Side-chain replacements in a minibinder against a putative enoyl-CoA hydratase

The target was putative enoyl-CoA hydratase 1 from Gordonia insulae.

Target sequence: MRHYGIVRQEKSLVPPLLVAGRARAAGRISAAEGLWAVSGVRVFEDLDDLVSSVGVVLGPTPWRRIDAQAIAGFASAVAPAQRFTRVVGHEYDLVSPDFLLSLIPGFVAQMRRIRGMRSGVNYGVDRVVYPSVVHVGDRVRARSTLAAVDWTGPASVALVASTDVEVCSDDEATTDGCRVALRGNLLSRIYC

Starting binder sequence: DDDDEEEEEKFQHLYNAAQKILQQAKASGHEELVEELKEILEKLKKSGSVSLAIWVVFSFIFS

Predicted starting complex, target first:
């Protein structure tokens, strides 16, 4: 019971789950790329496939290191160009909750694809909270559960994705030190 | 106070971005998207929610 995340590691090749525990070194080696933690993109063939997939867990995405360039891109979106430099200069060491939320559409592209999708609209958020502080240089990844998918028309659905963003600092060698940085229900409408 | 002013300026900038997205949807002839975006803009105006504004806007501009 105290062991369940570690004990399946293969000793000669670093066992699968204990690979994650021993991947402290491998994670250190490939953490910037996040390749060893990658979950595949789930492809939904049509809206019927999506509706029948309530409860499916998507991700986790590869780890993404938060760098100054990404923060600068966010700052330009939420401030005039003249104020962009001042906003970035004030928050280089801390990552705002708003920035974390802004990353999620990109994470969604790494978690799922819907064949035949003509358009999507992100129309609602519900109970978004930020349990943990994030610093520049930390790594983040997202995980979602399809909490609800309901028809809104013959070729459209409303989707509720219960989403977590995890954060792990550069100093953490294992996932034991990772924590939830963002949690919430994210609402989208998909038109095919 | 200063935090409230910063949040209001951020919201207003994002609201303006959402209005530009609506204009692009109109220009593209996406009638379903246009109607949804009109509803979303009304929700934003009533709520002032920065979180909702980010969720709406970043799927169109930075994702």

All structures and binding changes described here were computed, not measured.

1. The first design, E36M with V50N, was predicted to leave binding about unchanged, so the starting binder remained the current lead. Met36 lost the glutamate's salt bridge to target Arg189 and hydrogen bond to Tyr191, but lay against Tyr123 and Arg189, which may have compensated. Binder position 50 only grazed target Asp98 with either side chain.

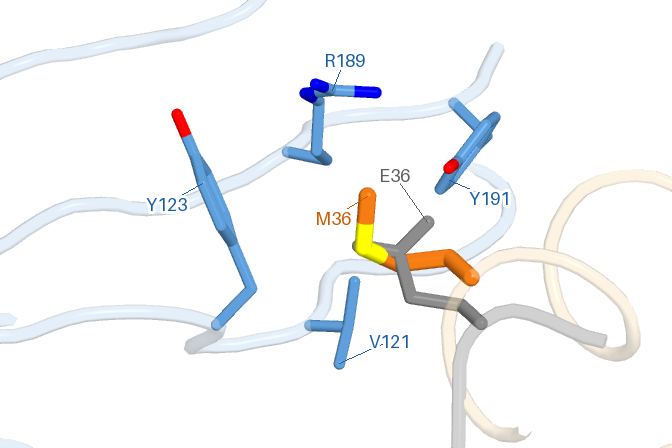
E36M beside target Val121, Tyr123, Arg189 and Tyr191, with the old side chain gray, the new one orange and target residues blue. These views use one predicted model apiece and draw its polar contacts as dashes; the description keeps to bonds found in a majority of the models.

2. Combining H13F and W55F was predicted to diminish binding greatly. On binder helix 3, Trp55 had touched target Ile104 and Pro105 and hydrogen-bonded to the backbone of Gly124 and Leu187. Phenylalanine, smaller and lacking the indole NH, lost these contacts, and the binder shifted. On helix 1, Phe13 also gave up a hydrogen bond to the backbone of target Ala77, so either replacement could have contributed.

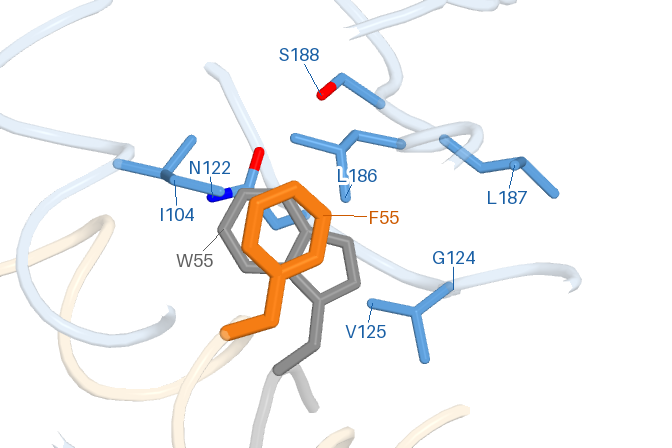
W55F among target Ile104, Asn122, Gly124, Val125, Leu186 and Leu187.

3. The design carrying L14A and E32D was expected to be a much weaker binder than the current lead. Ala14 no longer reached target Val78, while Asp32, on binder helix 2, lost the salt bridge to target Arg118 and the contact with Tyr191. The binder moved, perhaps because the shorter side chains removed support from both helices.

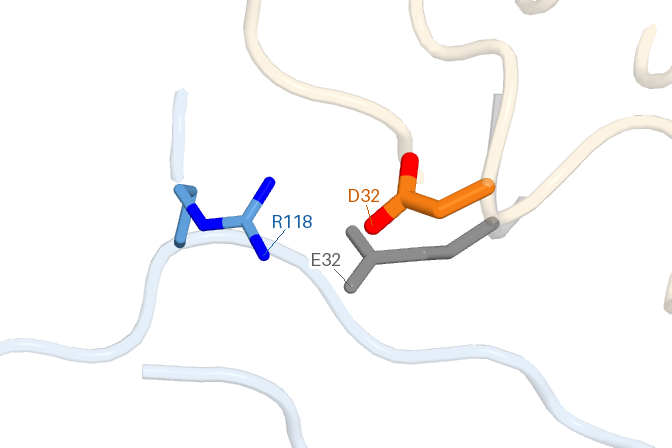
E32D near target Arg118, with the old binder overlaid on the new pose.

4. E32A with L52E was expected to reduce affinity. Binder position 32 again lost target Arg118 and Tyr191. Leu52 had rested against target Gly124, whereas Glu52 only brushed Val125 in a shifted complex. A carboxylate probably suited this uncharged stretch of strand poorly, although its effect was not isolated.

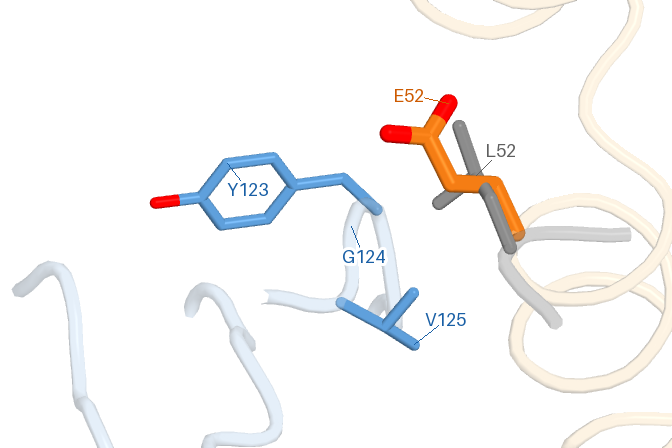
L52E beside target Tyr123, Gly124 and Val125.

5. Replacements E36V and W55N were predicted to diminish binding sharply. Asn55 kept the main-chain hydrogen bond to target Asn122 but lost much of the surface the indole had covered, including Ile104, Pro105 and Leu186. Binder Val36 touched target Tyr123 but could not reproduce the glutamate's polar bonds.

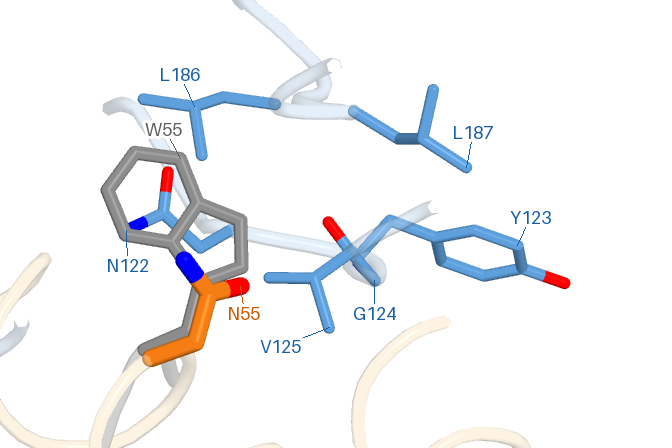
W55N near target Asn122, Gly124, Val125 and Leu186, with the old binder overlaid on the new pose.

6. Together, H13N and V56L were predicted to boost binding, and this design became the current lead. Asn13 hydrogen-bonded to the backbone of target Val78, where histidine had used Ala77, and binder Leu56 only skimmed target Val121 and Asn122. As the binder shifted, its His30 met target Arg118 and its Glu9 lost a salt bridge to target Arg83. These contacts did not clearly explain the gain.

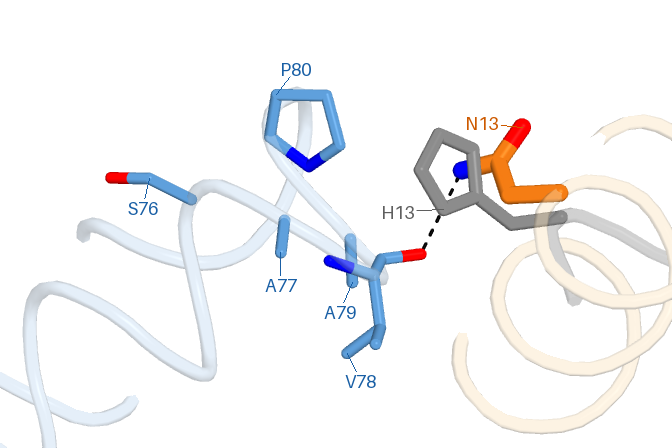
H13N beside target Ala77, Val78, Ala79 and Pro80.

7. Q12E with S63N was expected to leave affinity much the same, and the design was set aside. Binder position 12 made no lasting contact before or after, and the terminal Asn63 barely reached target Met117.

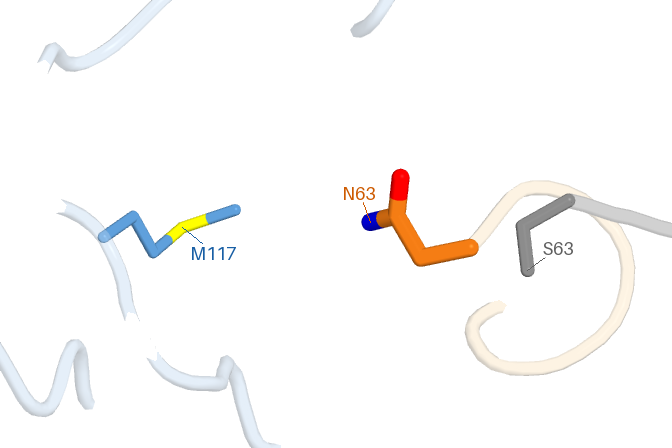
S63N near target Met117.

8. Introducing L37I and W55F was expected to give a far weaker binder. Ile37 only grazed target Val121. Phe55 again lost target Ile104, Pro105 and the hydrogen bonds to Gly124 and Leu187, while binder Glu36 lost its hydrogen bond to target Tyr191. This repetition with a different partner suggested that an aromatic ring alone was insufficient at position 55.

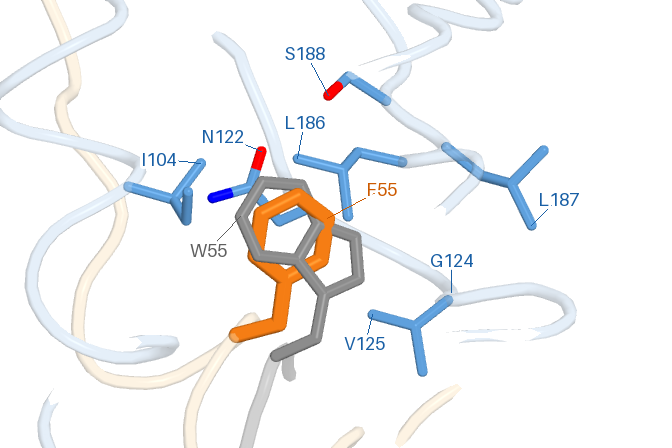
W55F with target Ile104, Asn122, Gly124, Val125, Leu186 and Leu187.

9. E6Q and E7W, both on binder helix 1, were expected to reduce affinity. Neither new residue contacted the target steadily, and replacing Glu7 removed a negative charge near target Asp98, which might have seemed helpful. The contacts left this result unexplained.

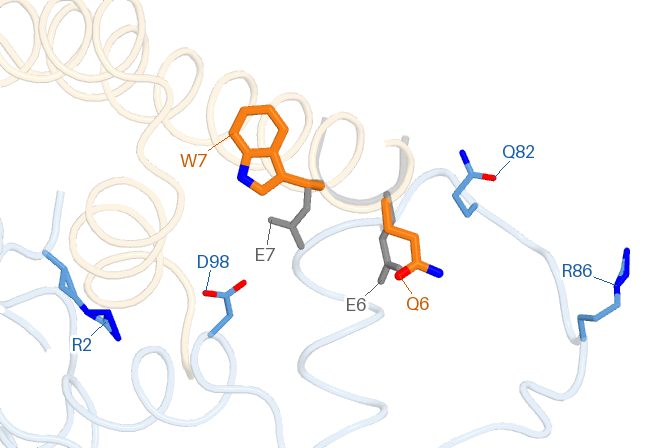
E6Q and E7W with target Arg2, Gln82, Arg86 and Asp98.

10. Pairing I54M with F58V was predicted to diminish binding greatly. In the current lead, Ile54 sat against target Asp98, Leu101 and Ser102, and Phe58 against target Phe74, Val78 and Ser102. A flexible methionine and a small valine may have fitted these helices poorly, but the new binder could not be placed reliably, so its contacts were unknown.

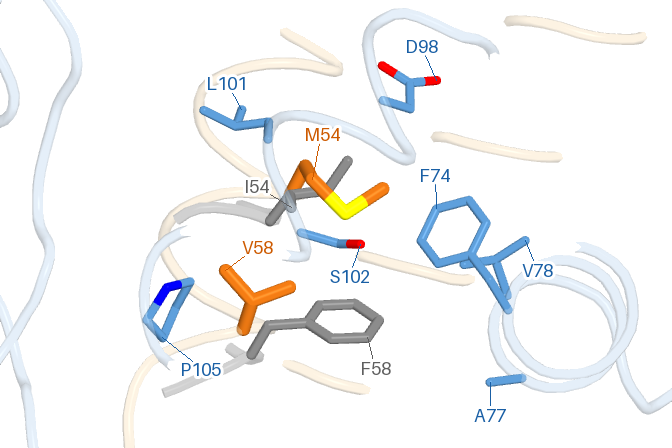
I54M and F58V with target Phe74, Val78, Asp98, Leu101 and Ser102.

11. With N13I and E36A, predicted binding stayed about level, and the current lead was retained. Ile13 still touched target Val78 but lost the hydrogen bond, while Ala36 lost the bonds to target Arg189 and Tyr191. These polar interactions therefore appeared dispensable, although a shift of the binder may have masked their loss.

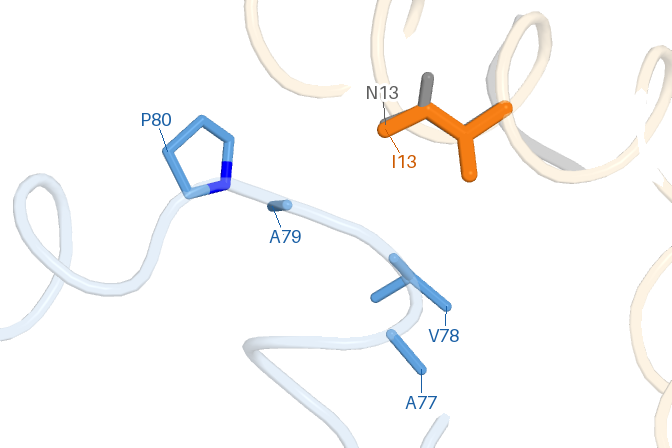
N13I beside target Ala77, Val78, Ala79 and Pro80.

12. The L52Y and F58M design was expected to be a much weaker binder. Tyr52 kept contact with target Gly124 and added a hydrogen bond to the backbone of Tyr123. Met58 retained target Phe74 and Ser102 but lost Val78. Removing the phenyl ring may have outweighed the new bond, though the bulkier tyrosine could have carried its own cost.

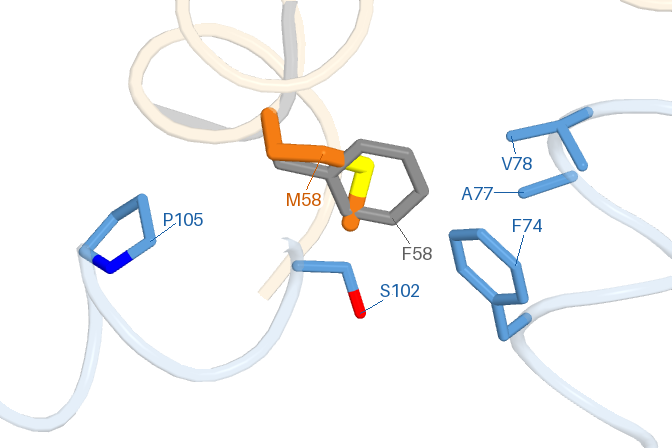
F58M among target Phe74, Ala77, Val78, Ser102 and Pro105.

13. Q12E with S59G was expected to enhance affinity, and both replacements joined the current lead. Glu12 made no steady contact. Ser59 had pressed against target Asn122, whereas Gly59 only brushed Pro105, Gly120 and Asn122. Binder Phe60, Ile61 and Leu33 newly met target Val121, Met117 and Tyr191, respectively. Since Q12E had appeared without benefit in design 7, glycine was the likelier cause, perhaps letting the binder's tail settle along the target strand.

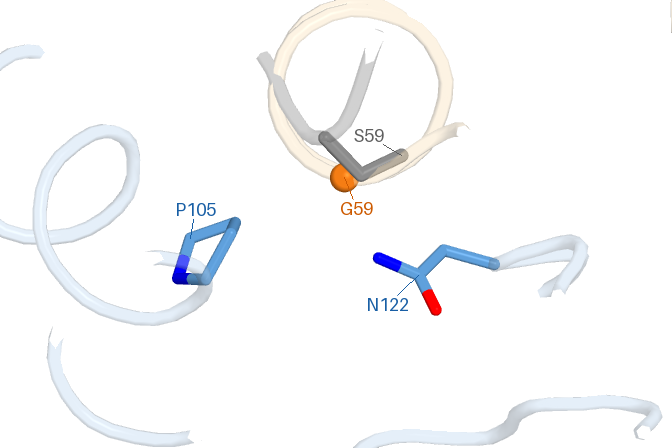
S59G near target Pro105 and Asn122.

14. Replacements E7A and S51M were predicted to have little effect on binding and were not carried forward. Ala7 removed the like charge near target Asp98, and Met51 nestled against target Leu101, Val125 and Val128, where serine had made only glancing contact. The contacts did not reveal why no gain followed.

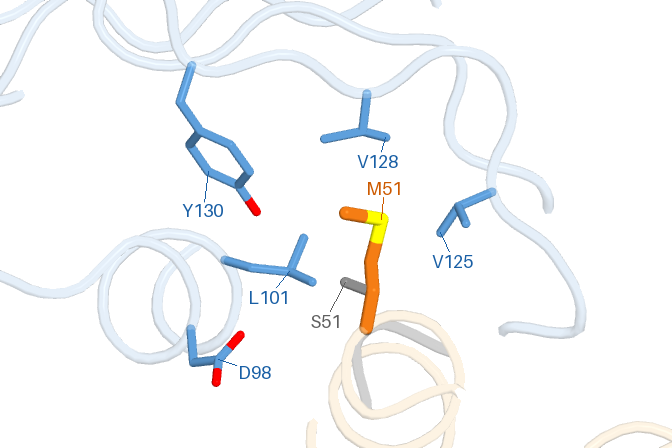
S51M among target Asp98, Leu101, Val125, Val128 and Tyr130.

15. E36V with W55T was expected to reduce affinity severely. Val36 touched target Arg189 without a salt bridge. Thr55 met target Leu101 and Val125 and kept the main-chain bond to Asn122, but lost the indole's hydrogen bonds and most of its packing. Because designs 1 and 11 had tolerated other replacements at position 36, losing tryptophan was probably the main cost.

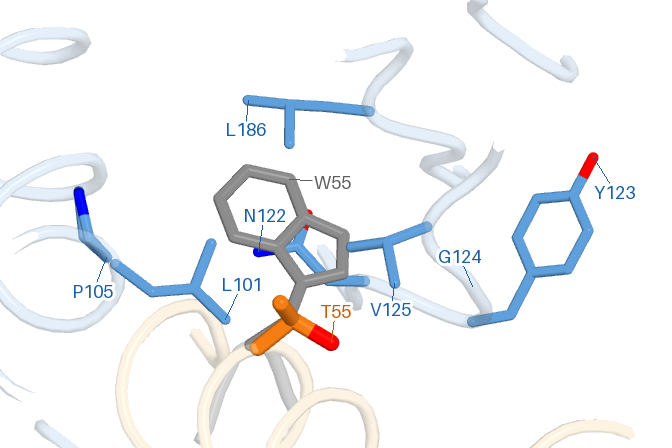
W55T near target Leu101, Pro105, Asn122, Val125 and Leu186.

16. Combining H30E and I54K was predicted to diminish binding greatly, and no reliable bound arrangement emerged. In the current lead, the loop residue His30 lay against target Arg118 and Tyr191, and Ile54 against target Asp98, Leu101 and Ser102. Burying lysine beside Leu101 may have cost more than attraction to Asp98 could repay, although H30E could also have contributed.

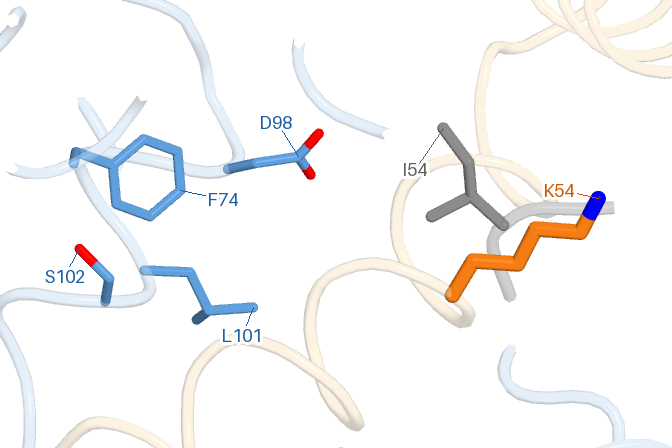
I54K with target Phe74, Asp98, Leu101 and Ser102.

Design 13 was the best overall. Carrying Q12E, H13N, V56L and S59G, it was expected to be a stronger binder than the start, and its interface was predicted with confidence.

Final binder sequence: DDDDEEEEEKFENLYNAAQKILQQAKASGHEELVEELKEILEKLKKSGSVSLAIWLVFGFIFS

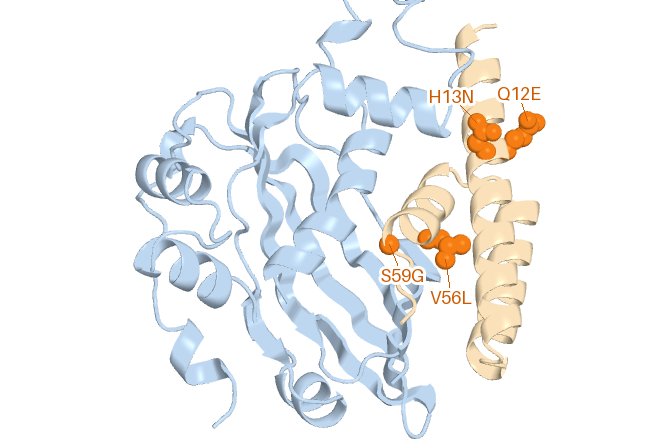
The final complex, with the target pale blue, the binder pale orange and side chains that differ from the start as orange spheres.

The predictions favored an interface centered on binder helix 3, although replacements always came in pairs, so individual roles remained inferences. Position 55 called for tryptophan, whose broad ring covered target Ile104, Pro105, Val125 and Leu186 while hydrogen-bonding to the strand backbone. Isoleucine at 54 and phenylalanine at 58 suited the target helices around Leu101, Phe74 and Val78. Binder Leu14, Glu32 and Leu52 appeared worth keeping, whereas positions 13 and 36 accepted varied side chains.

Predicted gains came with Asn13 plus Leu56, and with Glu12 plus a small, flexible Gly59. The changes to avoid were shrinking Trp55, replacing Ile54 or the ring of Phe58, shortening the side chains at 14 and 32, and putting charge at 52 or 54.